# Binder design against a Meloidogyne deaminase

The surface this binder covers is formed by a helix near the start of the target chain and several neighboring loops, and much of it is hydrophobic. The target is a CMP/dCMP-type deaminase domain-containing protein from Meloidogyne, possibly shown here as a single domain. The binder is a three-helix miniprotein of 71 residues. Every structure and every verdict on binding comes from computation, not measurement.

Target sequence: MTSDLLFINESFRLAQKAYDLQEVPVGCVFVFDGLIIGRGHNEVNKTKNPTRHAEFVAIDQANDWCCENGKDFQEVMEQTTVYVSLEPCIMCSSALYQLKIKRLLFGAKNLRFGGI

Starting binder: QSIRHRALGILLEHQMIFFMFSLGASPERLAEAEEMSDRIMDALEEVMKTDTEASLERLRALANEFEEFAQ

Modelled complex:
């Protein structure tokens, strides 16, 4: 069983948590050097903020982790693999592209429903 | 639970089943799985728009079809 399976399963656990909280069931983890440095699930309804998708929640955590550990955020992002339970919407995909994420894995394809 | 919330439960299950299927699928089976997933996403959008039991049952049927395909 690969480390990819371990981390994608964590994104599914976070998706389950979002579902239990009446959110769209999306979970996301950022992994750097074998460590989860950011975790997020969808919080749009809870925060009443349409930008609080799992990916942005995880980005905020990863940024906090870099600050707490004296790491350069951009350098860490370029070595980070992102795991997300559902293909990122266009807004989240653009953000990940701009961060120059090393690799993205996702569960289900989301060609038409990404803007929930 | 609401119709919309029950539909999101179907999406949650679908995410996991699709991923596990994709790990071992041939390119041809993966392409078919992606087309089925597109239809499921369309049906989910219809549930969110109409909020009806009928639309939920159509989504459920497509998700069940995919699960049987993925076996």
């Amino acid at each position: 069983m690969t480390s990819d399976l371990l981390f994608i399963n964590e994104s599914f656990r976070l998706a389950q948590k979002a579902y239990d909280l009446q959110e769209v069931p999306v979970g996301c983890v950022f992994v750097f050097d074998g460590l989860i440095i950011g975790r997020g699930h969808n919080e749009v309804n809870k925060t009443k903020n349409p930008t609080r998708h799992a990916e942005f929640v995880a980005i905020d955590q990863a940024n906090d982790w870099c600050c707490e550990n004296g790491k350069d955020f951009q350098e860490v992002m370029e070595q980070t693999t992102v795991y997300v339970s559902l293909e990122p919407c266009i807004m989240c995909s653009s953000a990940l592209y701009q961060l120059k994420i090393k690799r993205l894995l996702f569960g289900a394809k989301n060609l038409r429903f990404g803007g929930i | 639970q609401s119709i919309r919330h029950r539909a999101l439960g179907i999406l949650l299950e679908h995410q996991m089943i699709f991923f596990m299927f994709s790990l071992g699928a041939s390119p041809e089976r993966l392409a078919e799985a992606e087309e089925m997933s597109d239809r499921i996403m369309d049906a989910l959008e219809e549930v969110m728009k109409t909020d009806t039991e009928a639309s939920l049952e159509r989504l459920r049927a497509l998700a069940n079809e995919f699960e049987e395909f993925a076996q």

At the start, the binder's first helix lies across target F12, Y19, P25, L86 and A108, while its second helix meets target K109, R112 and F113. Each round applies changes to the best design so far and is judged against it.

1. What happens when the binder takes G9V in its first helix and D38W in its second? The pair is predicted to be deleterious. Originally, G9 only grazes target Y19, and D38 only grazes target L111. Larger hydrophobic side chains could fill these gaps or crowd them, but the variant has no reliable pose to show what they do.

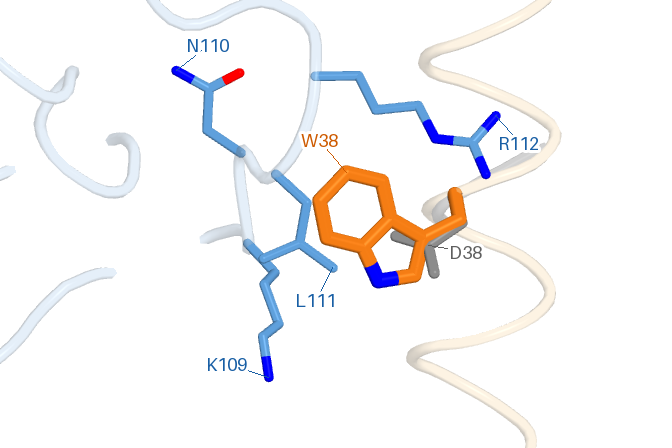
D38W, with the variant laid onto the earlier design's pose, near target K109, N110, L111 and R112 (old side chain gray, new one orange, target residues blue). Each close-up shows one of several predicted models, with close polar atoms joined by dashes; the text counts only contacts that most of the models share.

2. How does the binder fare with L12V, F19W and M41A? It is expected to be a weaker binder. L12 normally rests against target A15, Q16, Y19 and P25, F19 against target L5, I8, F12 and G107, and M41 lightly near target L86. Shortening or enlarging these side chains may spoil the fit, though the variant's placement is too uncertain to tell.

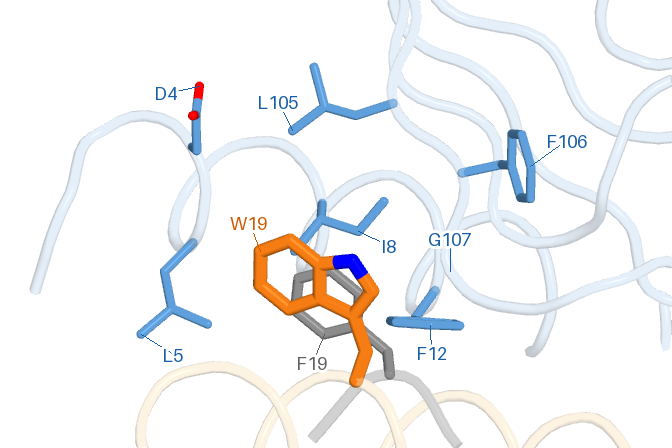
F19W near target L5, I8, F12 and G107.

3. What if L12V is paired with Q15M, also in the first helix? This is predicted to impair binding. Q15 hydrogen-bonds to target S85 and the backbone of target P25, which methionine cannot do in the same way, and valine has less reach than leucine. No trustworthy pose emerges, so neither change can be singled out.

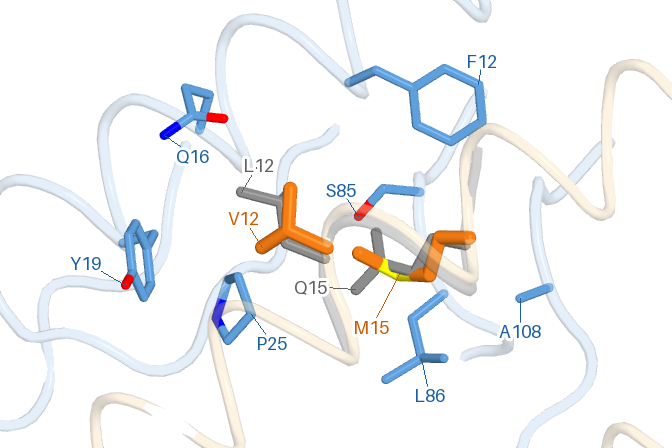
Q15M and L12V near target F12, Y19, P25, S85 and L86.

4. Where do F19M, M20F and L44W leave the design? It scores below the starting binder. The changes remove the ring lying against target I8 and F12, add one near target L5, and enlarge the leucine that meets target F113. With no dependable pose for the variant, the contacts offer no explanation.

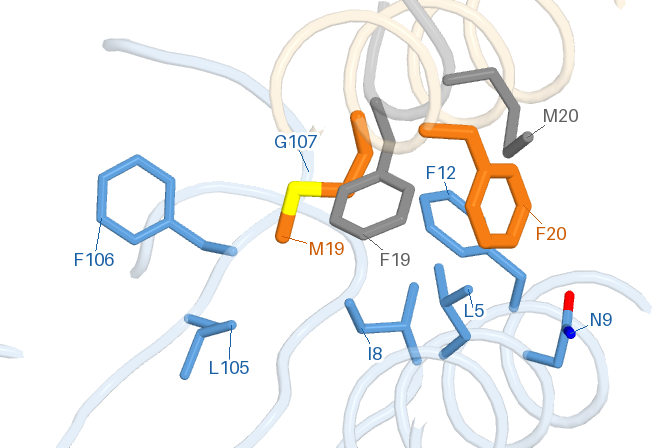
F19M and M20F near target L5, I8, N9 and F12.

5. What comes of placing L8F and L23F in the first helix? Together they are predicted to be deleterious. L8 sits against target Y19, V24 and P25, whereas L23 hardly reaches target L5. Phenylalanine keeps both positions hydrophobic but is broader and stiffer, and the variant cannot be placed confidently.

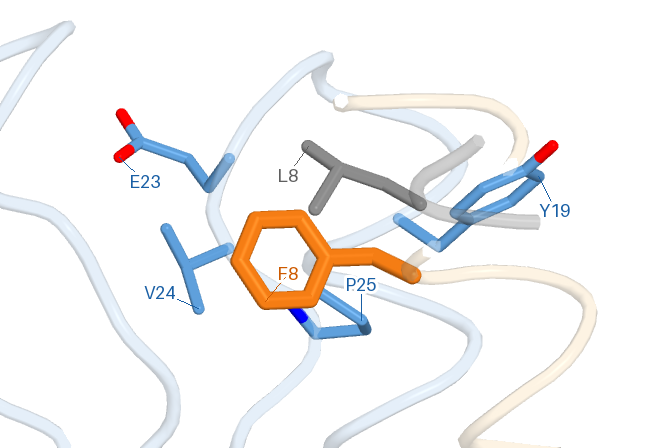
L8F beside target Y19, E23, V24 and P25.

6. How do H5W, E34I and D38Y affect the binder? They are predicted to impair binding, and the pose becomes uncertain. H5 had hydrogen-bonded to the backbone of target Y19, E34 had leaned on target K109, and D38 had brushed target L111. These exposed sites may prefer their polar residues, but the changes cannot be separated.

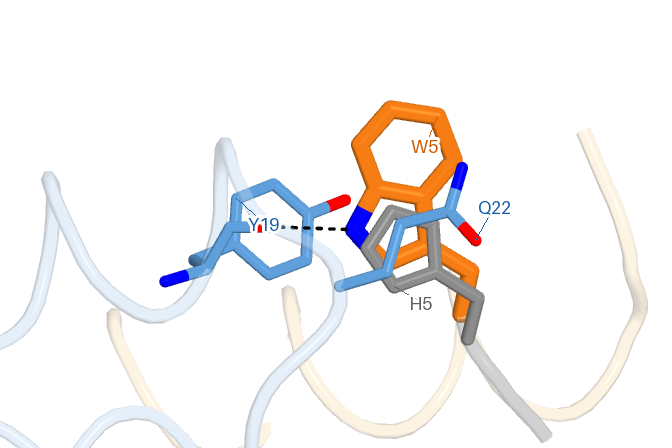
H5W beside target Y19 and Q22.

7. What is the effect of L8F together with M41I? The result is expected to be a weaker binder, again without a reliable pose. M41 had lightly touched target L86, A108, K109 and F113. Both variants carrying L8F lose ground, which casts suspicion on phenylalanine beside target Y19, although each includes another change.

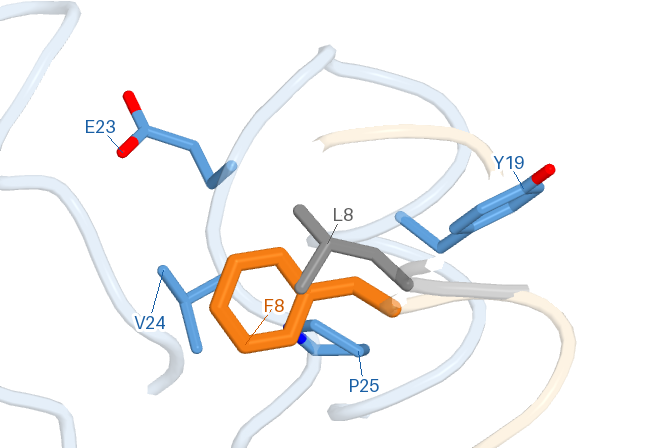
L8F near target Y19, E23, V24 and P25.

8. And what of L8Y with M41F? This pair is predicted to be beneficial, and both changes carry forward. Y8 keeps leucine's contacts with target Y19, V24 and P25 and extends to target E23. F41 turns a loose approach into packing against target L86, K109 and N110. Tyrosine's hydroxyl may suit this partly polar edge better than a bare ring, but F41 could also account for the gain.

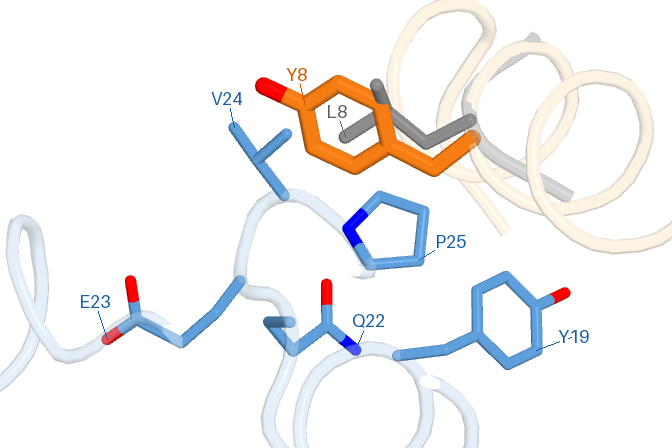
L8Y among target Y19, Q22, E23, V24 and P25.

9. What follows from H14F and M16K in the first helix? They are predicted to improve binding and are kept. F14 settles on target A108, which histidine scarcely touched, plausibly giving that small residue a hydrophobic cover. K16 lies against target F12 as methionine did, since lysine also has a long nonpolar stem. Elsewhere, binder S37 gains a hydrogen bond to the backbone of target K109.

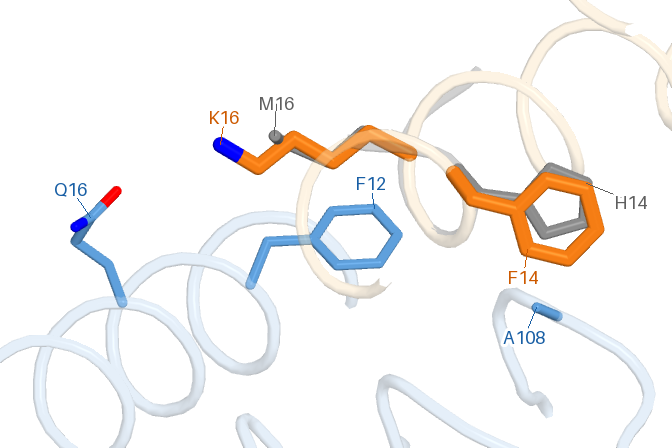
M16K and H14F near target F12, Q16 and A108.

10. How do L23E, S37H and E67K compare with the best design so far? The variant scores far below it. H37 rests on target A108 but gives up the bond to the target K109 backbone. E23 loses leucine's faint touch on target L5, and position 67, in the third helix, stays off the interface. Binder Y8, L11 and L12 also shed contacts, suggesting a shift that outweighs small gains elsewhere.

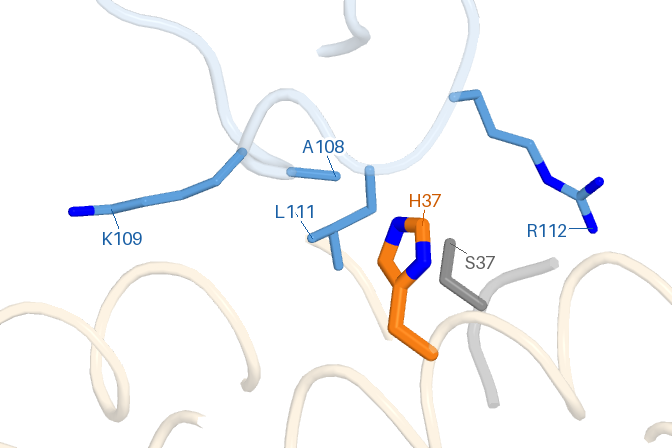
S37H near target A108, K109, L111 and R112.

11. What does Q15M do alongside G24T? The combination is predicted to be deleterious. M15 packs against target P25, S85, L86 and A108 but forfeits glutamine's hydrogen bonds. Position 24, at the end of the first helix, has no lasting target contact either way. Glycine often helps terminate a helix, so threonine might strain the binder itself.

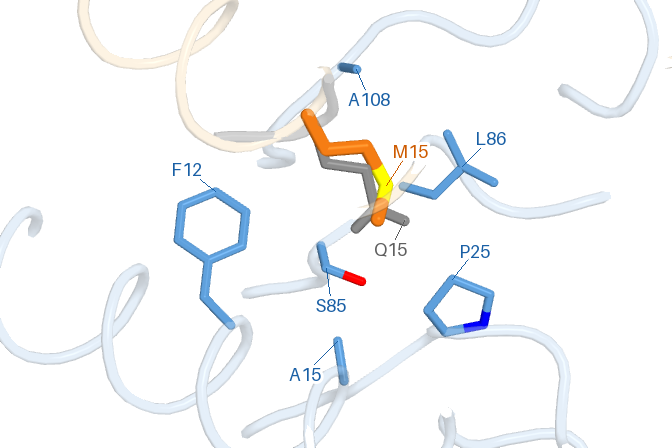
Q15M among target P25, S85, L86 and A108.

12. What about Q15M with S37N and F41M? This is expected to be a stronger binder, and all three changes carry forward. M15 packs as in round 11, so glutamine's hydrogen bonds appear dispensable in this setting. N37 keeps the backbone bond to target K109 and adds packing there. The restored M41 touches target L86 more lightly than phenylalanine, while binder L11 gains contact with it. The benefit belongs to the set as a whole.

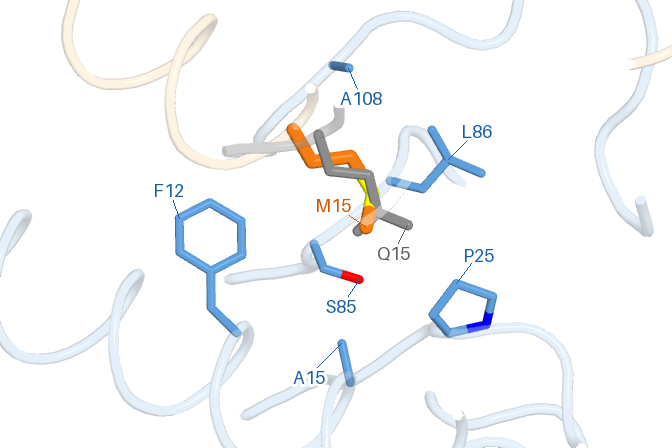
Q15M near target F12, A15, P25, S85, L86 and A108.

13. How does the first helix respond to F14W, M15V and F18N? The set is predicted to impair binding severely. W14 stays on target A108, and N18 gains a hydrogen bond to the target G107 backbone. However, the short V15 leaves target P25, S85 and L86 for target F12 and G107, and binder E34 and N37 lose interactions with target K109. The emptied pocket and loosened loop probably cost more than the new bond repays.

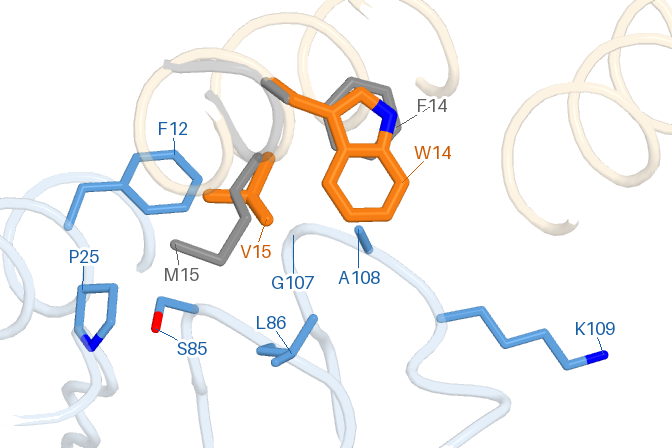
M15V and F14W near target P25, S85, L86, G107 and A108.

14. What happens with N37S and E45R in the second helix? They are predicted to be strongly deleterious. S37 barely reaches target K109, and the backbone bond disappears, as does binder E34's contact. R45 leaves target F113 and only skims target L111. Serine made that bond in round 9, so it may not be the cause alone; arginine could be unwelcome near the positive target K109 and R112.

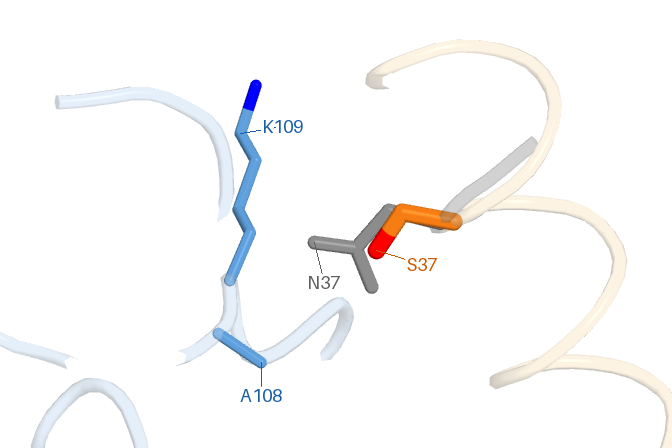
N37S beside target A108 and K109.

15. Where do K16M, E34L and L44Y lead? The variant is expected to be a much weaker binder and has no credible pose. K16 had rested on target F12, and L44 had grazed target I116. E34 had formed a salt bridge with target K109, which leucine cannot make. That loss is a plausible cause, but an unproven one.

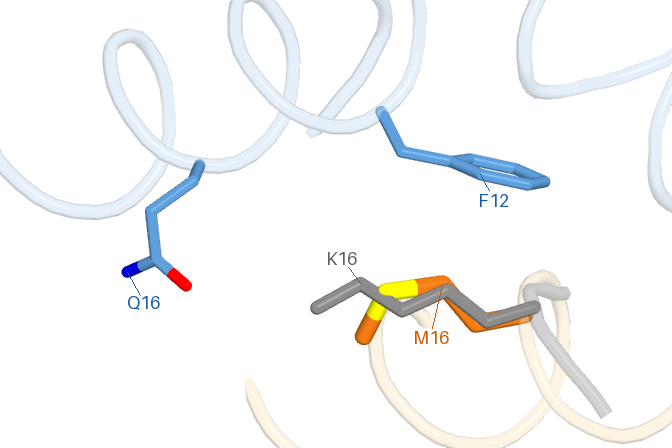
K16M beside target F12 and Q16.

16. What is the outcome of I17E in the first helix and A in place of L59 (L59A) in the third? They are predicted to improve binding, and both are kept. Neither position steadily touches the target, before or after. Binder F18 regains contact with target A108 while binder M20 loses target L5. The contacts do little to explain the gain, which may come from how the helices settle together.

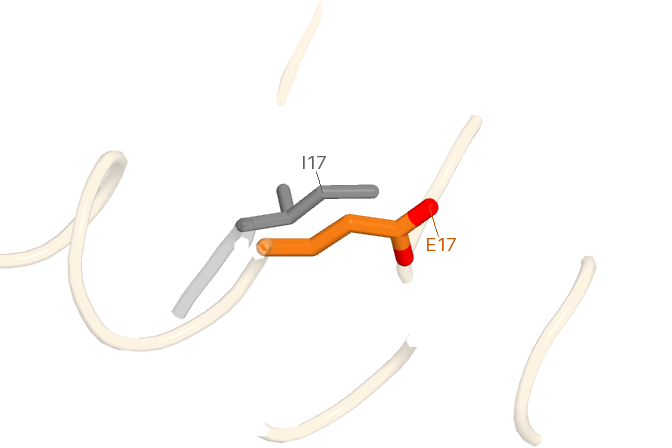
I17E, with no target residue close enough to be drawn.

17. How do Y8W and N37E fare? The variant scores far below the best design so far. W8 retains target Y19, E23, V24 and P25 but loses target Q22, and binder F18 slips off target A108. E37 keeps both the packing and the backbone bond at target K109. Tryptophan may fit this edge less well, though such modest differences do not fully explain so large a drop.

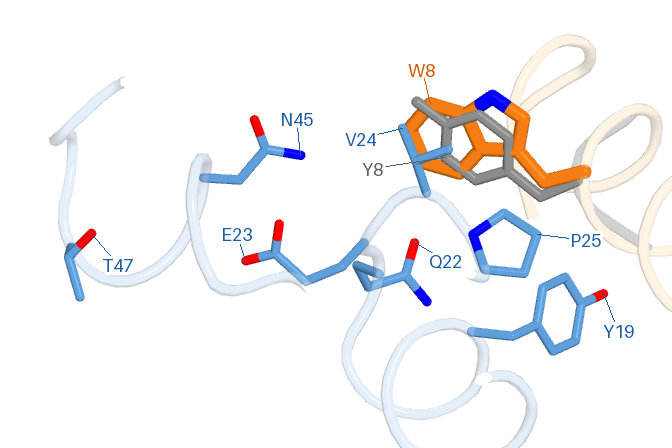
Y8W near target Y19, Q22, E23, V24 and P25.

18. What if Y8L and E17I restore two starting residues? They are predicted to impair binding greatly. L8 keeps target Y19, V24 and P25 and touches target F113, but no longer reaches target Q22 or E23. I17, like glutamate, makes no steady target contact. The result fits a preference for tyrosine at position 8, though reversing part of round 16 may also matter.

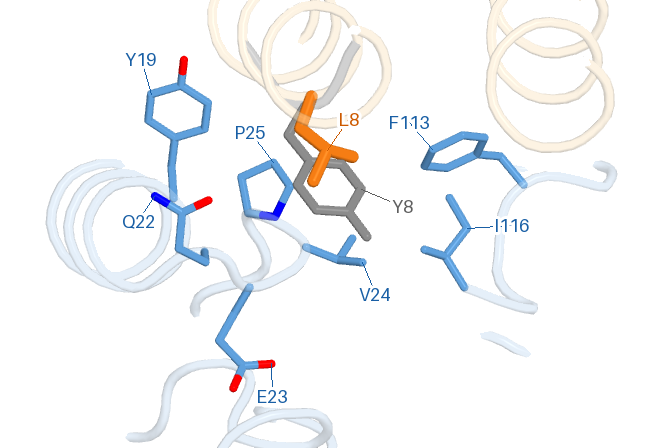
Y8L near target Y19, Q22, E23, V24, P25 and F113.

The best design overall is the one from round 16, carrying L8Y, H14F, Q15M, M16K, I17E, S37N and L59A. It is expected to be a much stronger binder than the start, and its interface is predicted with confidence.

Final binder: QSIRHRAYGILLEFMKEFFMFSLGASPERLAEAEEMNDRIMDALEEVMKTDTEASLERARALANEFEEFAQ

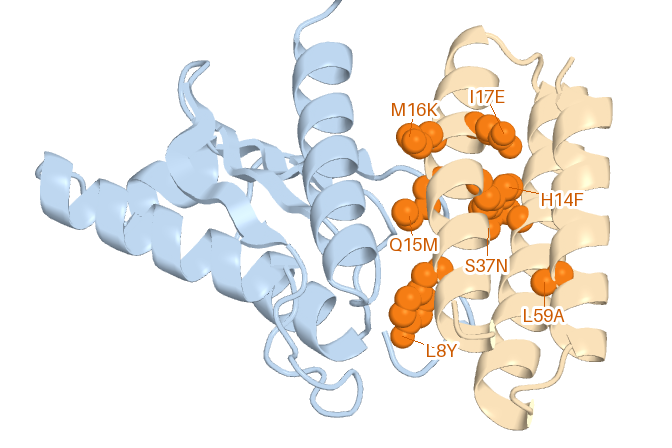
The whole final complex, with the target pale blue, the binder pale orange and the side chains that differ from the start as orange spheres.

So what does this target want? The predictions favor a first helix with a long, mostly hydrophobic face. Binder H5 bonds to the target Y19 backbone, and Y8 spans target Y19 and the loop from Q22 to P25. Binder L11, L12 and M15 cover target P25, with L11 and M15 also reaching target L86. Binder F14 and F18 cover target A108, while F19 and the stem of K16 lie on target F12.

On the second helix, they favor polar residues at target K109: an acidic E34 for the salt bridge and N37 for the backbone bond. Hydrophobic M41, L44 and M48 then meet target F113.

The predictions disfavor variants with valine at binder positions 12 or 15, phenylalanine or tryptophan at 8, a nonpolar residue at 34, or arginine at 45, and extra aromatic bulk at the margins usually accompanies a loss. Because every round combines changes, these preferences describe patterns and do not establish the worth of any single residue.